A methionine in one of the target's helices marks this site, with an alanine and an isoleucine close by and polar residues around them. The target is a PIG-L family deacetylase from Chloroflexota, possibly a single domain of it, and the binder is a nanobody. Nothing here is measured: all structures and binding effects are computed predictions.

Target sequence: MAESALGKPDWSNVQRALVIMAHPDDPDFTCAGTVIQMARQGIEVTYMILTNGDKGNHNPEITRNQLIAMRKIEQRNAAQLCGVKQVLFMGEEDGFLRPTRSIRKRVTREIRRIRPELIICPHPDRYLVGEGYINHPDHRNAGLVALEAIFPAADNPMFYPDMADEGYLPHKISQLYVVGHEQPNVEIDITDDINQKIQAILCHTSQIANPEEAPQRWRERWGETQPDGSVRYFERFRVMRFDR

Starting nanobody: QVQLVESGGGSVQAGGSLRLSCAASGSTSSIYTMGWFRQAPGKEREGVAALFTFVDLTYYADSVKGRFTVSLDNAKNTVYLQMNSLKPEDTALYYCAAAKLVVADLNRPKQFSYWGQGTQVTVSA

Here is the predicted structure of the unmutated complex.
């Protein structure tokens, strides 16, 4: 039998983490089990949601602005269940996120302000998933925005020198966690946290059509049957570590 | 802990009007949806009307659209149901409900965590 060499997380020097995602609900689907564990260990986790999620409307009686307001509340409720300290909304239009200089500057400012040792972000360079799925462009562009803000922008005082006058000094992160990567190297067993992750996802009531049926389908889709017949749940990341 | 107390029920002839009130007390700052449900004898509980506490959006069951209006007085933490053009089929026990979730569907009573004891509305022909 082939042995997986997937490593374990090392949070021994992590006090603050920042999760950068494209849309409301993205952190809950991709890394809520991990975030729950981080928060339980006293790590201060912040969510940064780049877009408004304003294309996720299934009810024609709800206007765009009403949906934006609803999705902010839903994300904050989900974040609270996971022990997240703060949720930042950057206000970009759903479906049209671009790695512009403007959004890079805003993300850089928050990285310098928060000073996280660890950032979680989407895969910046995945266009096609398997044989039947085109990855959402906002996911790719959220990954690009995150990477370009992490390096060189946040780390280099010559990027946005006006920030130094405001007290936002350069910052270098020590770890990067990439979600949705084809070659993960870290695996986190979230089996004990799966119920709480599902409750966080269910906070997104505007997005979950069948909240009484969906949890069973998610457990079936995500559960991994072990050799002993038990079912376990994992979140997997491509992790980069940087010398400081 | 949220407590909900309904009032304003009673008897009225068809075509008449009633106004129900629901006073909310306790830890109400995280209540995002408030609404009204009703249950007639021998029937299932059904959603009537709801609103959100953070945006000006209300929604109604098809059977009451144009006749009922739900509103909120944030200063008093009180939600109202103005019922006009009442019909005998509106006869029911009316419940106030509240949720710490954003609930945009009257068919999801399980998403409402707090309930009042109900107030009777009787509409005679």
């Amino acid at each position: 039998m082939a042995e997986s060499a997937l490593g374990k997380p090392d949070w021994s020097n992590v006090q603050r983490a920042l999760v950068i995602m494209a849309h409301p609900d993205d952190p809950d689907f991709t890394c809520a089990g991990t975030v729950i564990q981080m928060a339980r260990q006293g790590i201060e986790v912040t969510y940064m949601i780049l877009t408004n999620g304003d294309k996720g409307n299934h009810n024609p009686e709800i206007t765009r602005n009403q949906l934006i307001a609803m999705r902010k509340i839903e994300q904050r409720n989900a974040a609270q269940l996971c022990g997240v300290k703060q949720v930042l909304f950057m206000g970009e239009e759903d479906g049209f996120l671009r790695p512009t200089r403007s959004i890079r500057k805003r993300v850089t400012r928050e990285i310098r302000r928060i000073r996280p040792e660890l950032i979680i972000c989407p895969h910046p360079d995945r266009y096609l998933v398997g044989e039947g799925y085109i990855n959402h462009p906002d996911h790719r562009n959220a990954g690009l925005v995150a990477l370009e803000a992490i390096f060189p922008a946040a780390d280099n005082p010559m990027f946005y020198p006006d920030m130094a006058d405001e007290g936002y000094l350069p910052h270098k992160i020590s770890q990067l966690y990439v979600v949705g990567h084809e070659q993960p190297n870290v695996e986190i067993d979230i089996t004990d946290d799966i119920n709480q992750k599902i409750q966080a996802i269910l906070c997104h009531t505007s997005q979950i059509a069948n909240p009484e049926e969906a949890p069973q389908r998610w457990r079936e889709r995500w559960g991994e049957t072990q050799p002993d017949g038990s079912v376990r749940y994992f979140e997997r990341f491509r992790v980069m570590r940087f010398d400081r | 802990q949220v407590q909900l107390v309904e009032s304003g029920g009673g008897s009225v002839q068809a075509g008449g009007s009633l106004r129900l009130s629901c006073a909310a007390s306790g830890s109400t700052s995280s209540i995002y949806t408030m609404g009204w449900f009703r249950q007639a004898p021998g029937k299932e509980r059904e959603g009537v009307a709801a609103l959100f506490t953070f945006v000006d959006l209300t929604y109604y069951a098809d059977s009451v659209k144009g006749r009922f209006t739900v509103s909120l007085d944030n200063a008093k933490n009180t939600v109202y149901l103005q019922m006009n053009s009442l019909k005998p089929e509106d006869t029911a026990l009316y419940y106030c409900a509240a949720a710490k979730l954003v609930v945009a569907d009257l068919n999801r009573p399980k998403q409402f965590s707090y309930w009042g004891q109900g107030t009777q509305v009787t509409v005679s022909a």

Residues are numbered sequentially along each chain, without an antibody numbering scheme. Mutations are always in the nanobody, and each step builds on the best design so far.

## Step 1: F54Y, V102I, V103I

F54Y adds a hydroxyl in CDR2, while V102I and V103I enlarge two CDR3 side chains. The starting design has no reliable pose, so the old residues have no assignable contacts. The prediction is that the trio weakens binding. The pose stays uncertain, no single mutation can be blamed, and all are dropped.

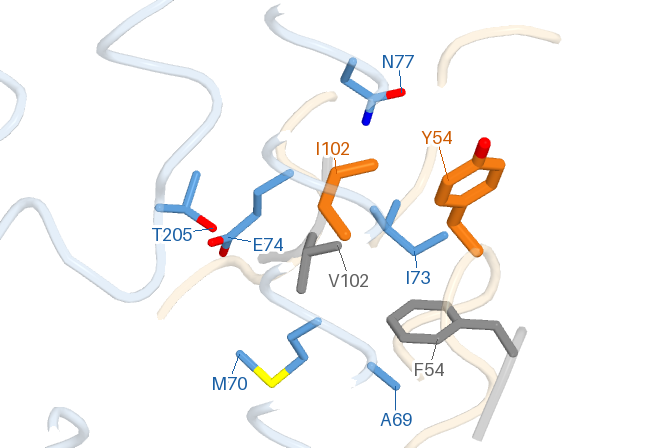
V102I and F54Y near target A69, M70, I73 and T205, with old side chains gray, new ones orange and target residues blue. The close-ups each come from a single predicted structure, whose polar contacts are dashed; a bond that most other predictions lack is treated as absent in the text.

## Step 2: F52W

F52W enlarges a CDR2 ring whose partners are likewise unknown. The model suggests that it leaves affinity lower than before. With no dependable pose, contacts cannot say why, and F52 stays.

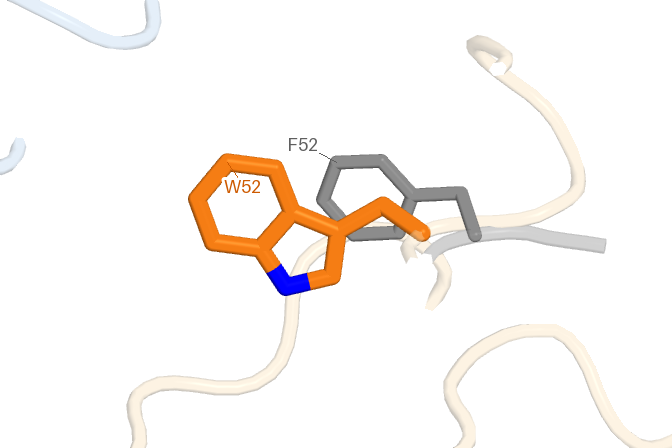
F52W, with no target residue close enough to draw.

## Step 3: L57Q, K110Y, Q111L

L57Q makes a CDR2 side chain polar, while K110Y and Q111L make CDR3 more hydrophobic. None of the old residues has a known contact. In this variant, predicted recognition of the target is poorer. It too lacks a settled pose, and the starting sequence is kept.

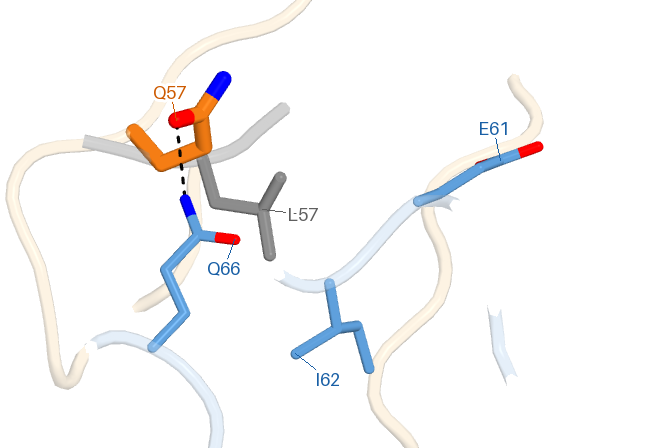
L57Q near target E61, I62 and Q66.

## Step 4: L57F

L57F puts an aromatic ring in place of the CDR2 leucine, which has no assigned partners. Computed for L57F: much tighter binding to the target.

A credible pose now appears, with F57 resting on target E61, I62 and Q66, where a loop leads into a helix. The broad ring probably covers the isoleucine and the carbon stems of its polar neighbors better than leucine can. This becomes the best design so far.

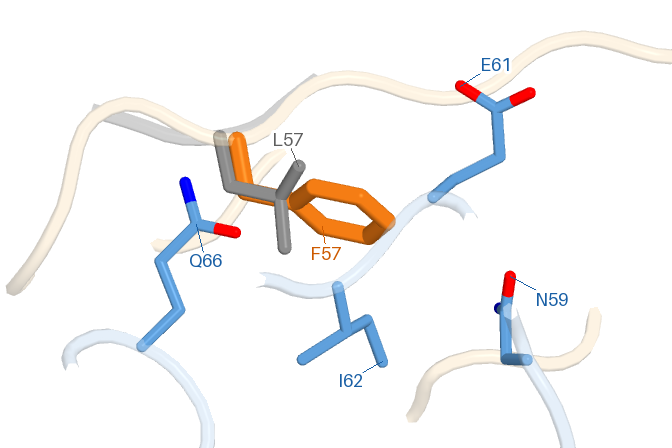
L57F near target N59, E61, I62 and Q66.

## Step 5: V55Y, K100Y, K110Y

V55Y, K100Y and K110Y introduce tyrosines. Beforehand, V55 lies against target Q66, the K100 backbone hydrogen-bonds to target N77, and K110 forms a salt bridge with target E212. Following these mutations, the nanobody is expected to bind far less tightly.

The pose becomes uncertain. Lost charge pairing and crowding by the rings are both plausible causes, but cannot be separated. None is kept.

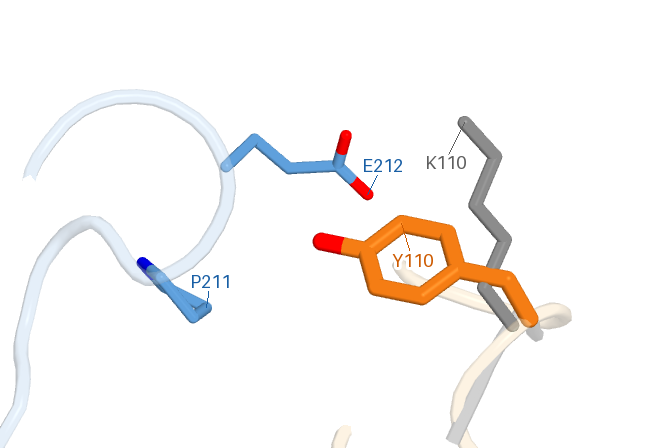
K110Y near target P211 and E212.

## Step 6: V55I, F57L, K100R

V55I enlarges the valine touching target Q66, F57L removes the ring from target E61, I62 and Q66, and K100R changes the residue whose backbone bonds to target N77. Once these are introduced, the nanobody becomes a weaker binder in the model.

I55 and R100 preserve the old contacts, but L57 reaches only Q66. Uncovering E61 and I62 is the likeliest cost, in line with step 4. The set is discarded.

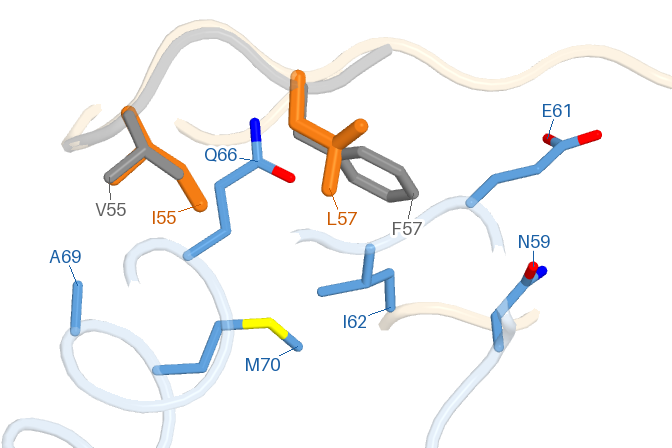
F57L and V55I near target E61, I62, Q66 and A69.

## Step 7: F54Y, F57I, K110S

F54Y alters the ring lying on target A69, M70 and I73. F57I replaces the ring on target E61, I62 and Q66, and K110S removes the charge paired with target E212. The prediction is that together they weaken binding sharply.

No reliable pose remains. Three separate contacts change at once, so any could be responsible, and the L57F design stands.

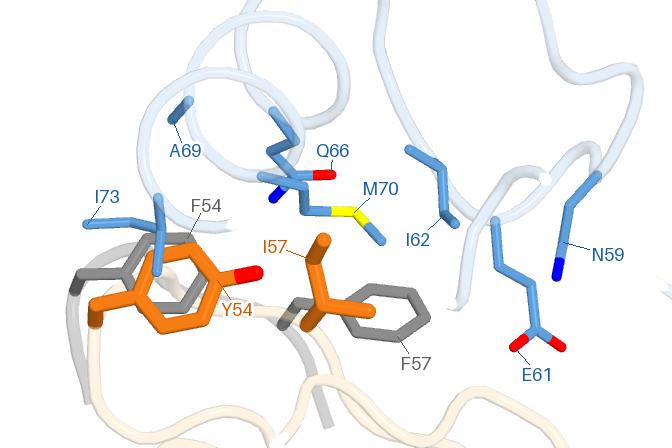
F57I and F54Y near target I62, Q66, A69, M70 and I73.

## Step 8: Y32W

Y32W enlarges the CDR1 residue that leans on target I73. The model suggests that it leaves affinity far lower than before. The complex can no longer be placed with confidence, perhaps because the indole is too bulky to sit beside the helix. Y32 stays.

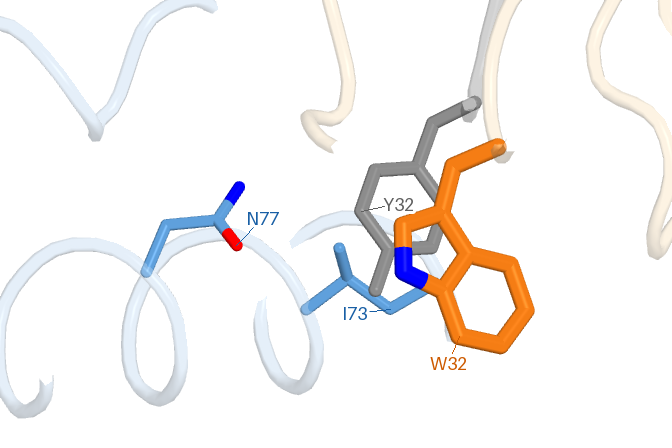
Y32W near target I73 and N77.

## Step 9: F57V

F57V shrinks the side chain covering target E61, I62 and Q66. In the F57V variant, predicted recognition is much poorer, and the pose dissolves. Valine is probably too short to span this patch. This lone change confirms the importance of F57 in the model, and the ring is retained.

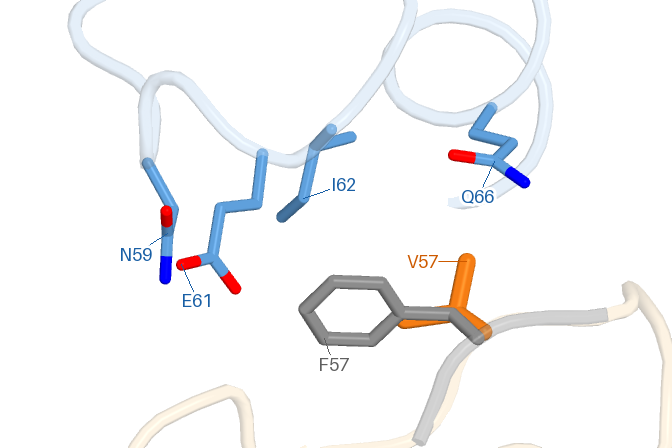
F57V near target N59, E61, I62 and Q66.

## Step 10: F57Y, L101I, R108K

F57Y adds a hydroxyl to that same ring. L101I reshapes the leucine on target C203 and T205. R108K replaces an arginine that hydrogen-bonds to the backbone of target A209 and lies along target P211. Computed for the trio: much weaker binding.

There is no trustworthy pose. Each swap looks conservative, yet ring polarity, branching or the lost guanidinium could each upset a close fit. All three are dropped.

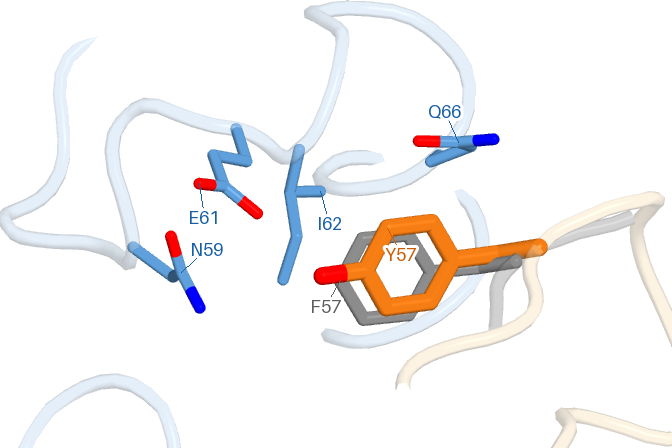
F57Y near target N59, E61, I62 and Q66.

## Step 11: V102A

V102A trims a CDR3 residue that nestles against target M70, I73 and E74 while its backbone hydrogen-bonds to target T205. Following V102A, the nanobody is expected to bind far less tightly.

The pose is lost. Alanine could still offer the backbone bond, so the missing side-chain bulk is the likelier cause. The mutation is not kept.

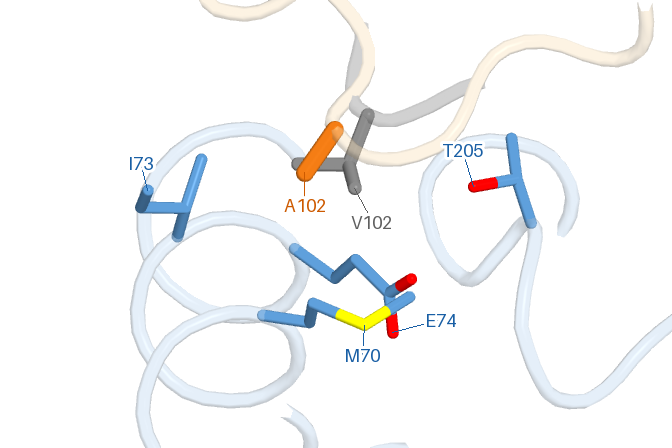
V102A near target M70, I73, E74 and T205.

## Step 12: K100R, V102T, A104Q

K100R changes the residue bonded through its backbone to target N77. V102T gives a hydroxyl to the side chain on target M70, I73 and E74. A104Q lengthens an alanine that only grazes target I62. Once these are introduced, the nanobody becomes a tighter binder in the model.

T102 keeps valine's packing and backbone bond, and adds side-chain hydrogen bonds to target E74 and T205. Threonine's valine-like shape and polar group seem to suit this partly polar spot. Q104 reaches target M70, and R100 keeps the N77 bond. The gain cannot be assigned to one mutation, and all three enter the best design so far.

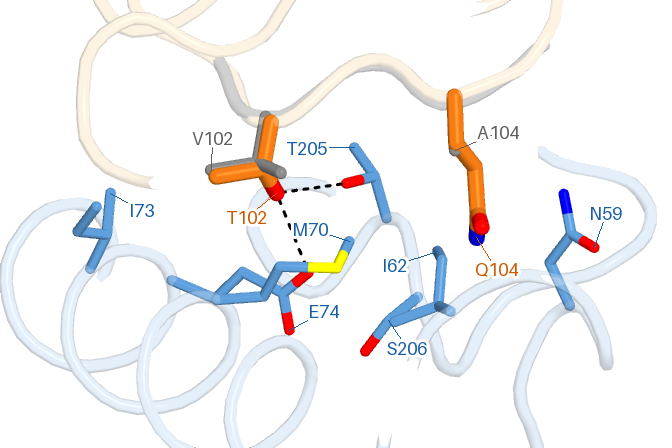
V102T and A104Q near target M70, I73, E74 and T205.

## Step 13: N107L

N107L makes a CDR3 residue hydrophobic where the asparagine has no consistent target contact. The prediction is that it weakens binding greatly, and the pose becomes unreliable. Interface contacts do not explain this, though asparagine may help shape the loop. N107 stays.

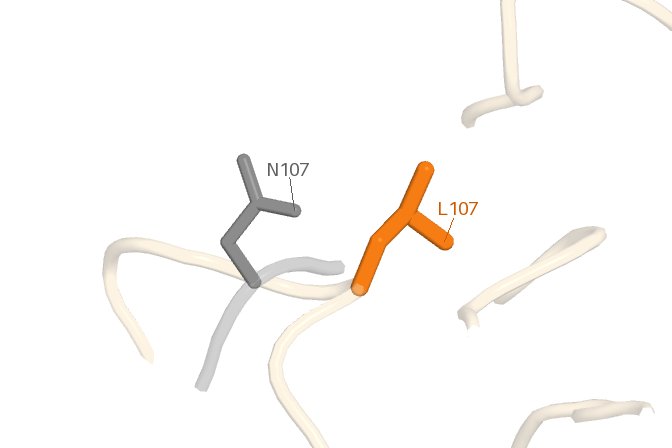
N107L, with no target residue close enough to draw.

## Step 14: F54L

F54L removes the ring from target A69, M70 and I73. The model suggests that it leaves affinity far lower than before. No dependable pose survives. Hydrophobicity alone seems insufficient, and this helix face probably needs the breadth of phenylalanine, which is kept.

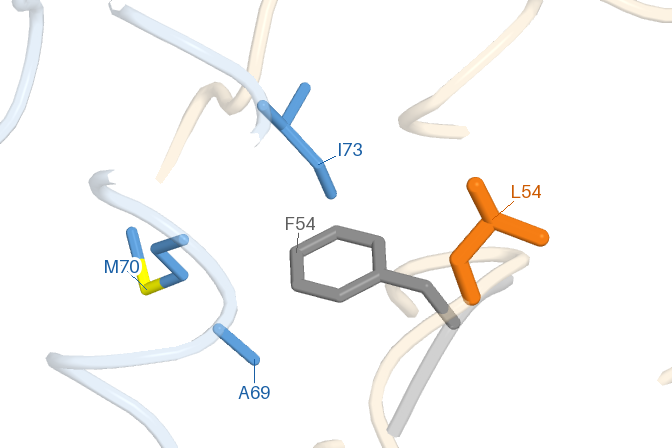
F54L near target A69, M70 and I73.

## Step 15: F52Y

F52Y adds a hydroxyl to the CDR2 ring touching target M70. In the F52Y variant, predicted recognition is better.

Y52 still rests on M70 and gains no target hydrogen bond itself. Elsewhere, the nanobody's Q104 now hydrogen-bonds to target T205 and presses against T205 and S206. The benefit may therefore be indirect, through the positioning of CDR3. F52Y joins the best design so far.

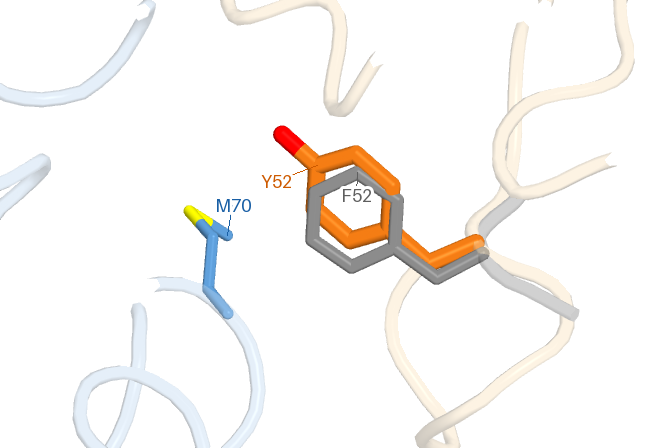
F52Y beside target M70.

## Step 16: L101T

L101T puts a shorter, polar side chain in place of the leucine on target C203 and T205. Computed for L101T: weaker binding to the target.

T101 only brushes target N77, C203 and T205, and the neighboring T102 loses its packing against target E74. Leucine's reach probably helps seat this stretch of CDR3, so it stays.

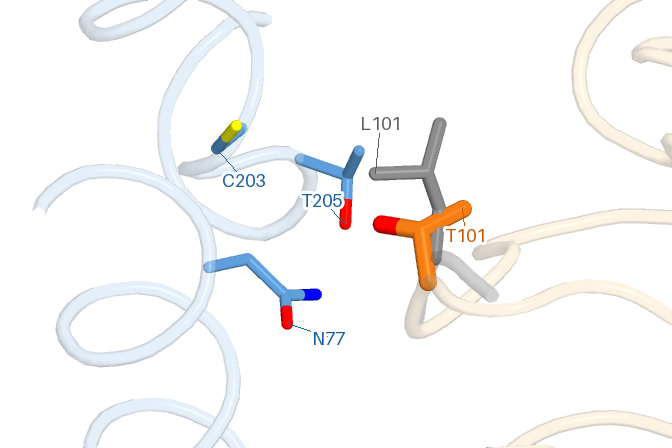
L101T near target N77, C203 and T205.

## Step 17: Y32N

Y32N swaps the ring on target I73 for a small amide. Following Y32N, the nanobody is expected to bind about as tightly as the best design so far.

N32 still touches I73, and the nanobody's R100 gains hydrogen bonds and packing with target N77, which may offset the lost ring. The position seems to tolerate shrinking better than the enlargement in step 8. With no clear gain, Y32 stays.

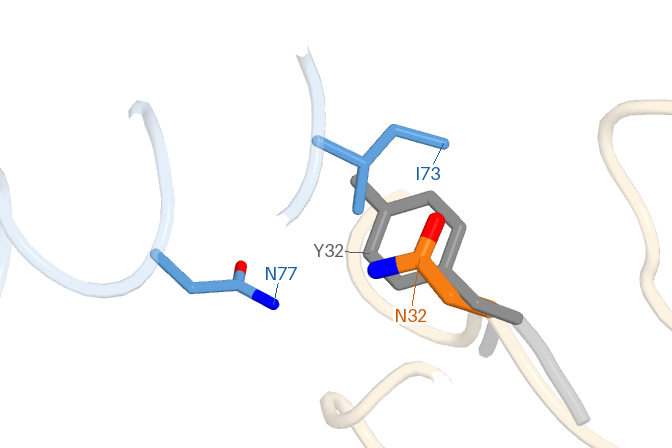
Y32N near target I73 and N77.

## The resulting design

The best design overall comes from step 15 and carries F52Y, L57F, K100R, V102T and A104Q. It has a confidently modelled interface and is predicted to bind far better than the start.

Final nanobody: QVQLVESGGGSVQAGGSLRLSCAASGSTSSIYTMGWFRQAPGKEREGVAALYTFVDFTYYADSVKGRFTVSLDNAKNTVYLQMNSLKPEDTALYYCAAARLTVQDLNRPKQFSYWGQGTQVTVSA

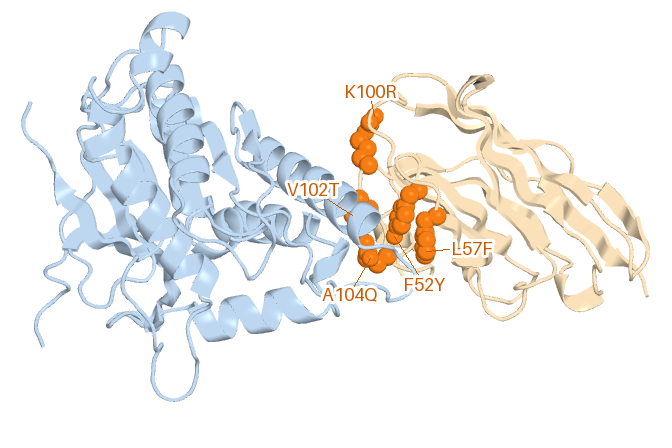
The final complex, with the target pale blue, the nanobody pale orange and side chains that differ from the start as orange spheres.

## What this target wants

The predictions favor an aromatic CDR2: F57 on target E61 and I62, F54 across target A69, M70 and I73, and Y52 against target M70. Between the phenylalanines, the nanobody's V55 and D56 backbone meet target Q66.

In CDR3, they favor leucine's reach at 101, against target C203 and T205, and valine-sized bulk at 102. The best design uses threonine there to bond with target E74 and T205, alongside Q104 on target T205 and S206. Its R100 backbone holds target N77, and R108 meets target A209 and P211, although neither arginine is tested alone.

The predictions argue against smaller aliphatic residues at nanobody positions 54 and 57, threonine at 101, alanine at 102, and tryptophan at 32 or, in the starting design, at 52. They also disfavor leucine at 107, even though N107 has no steady contact with the target.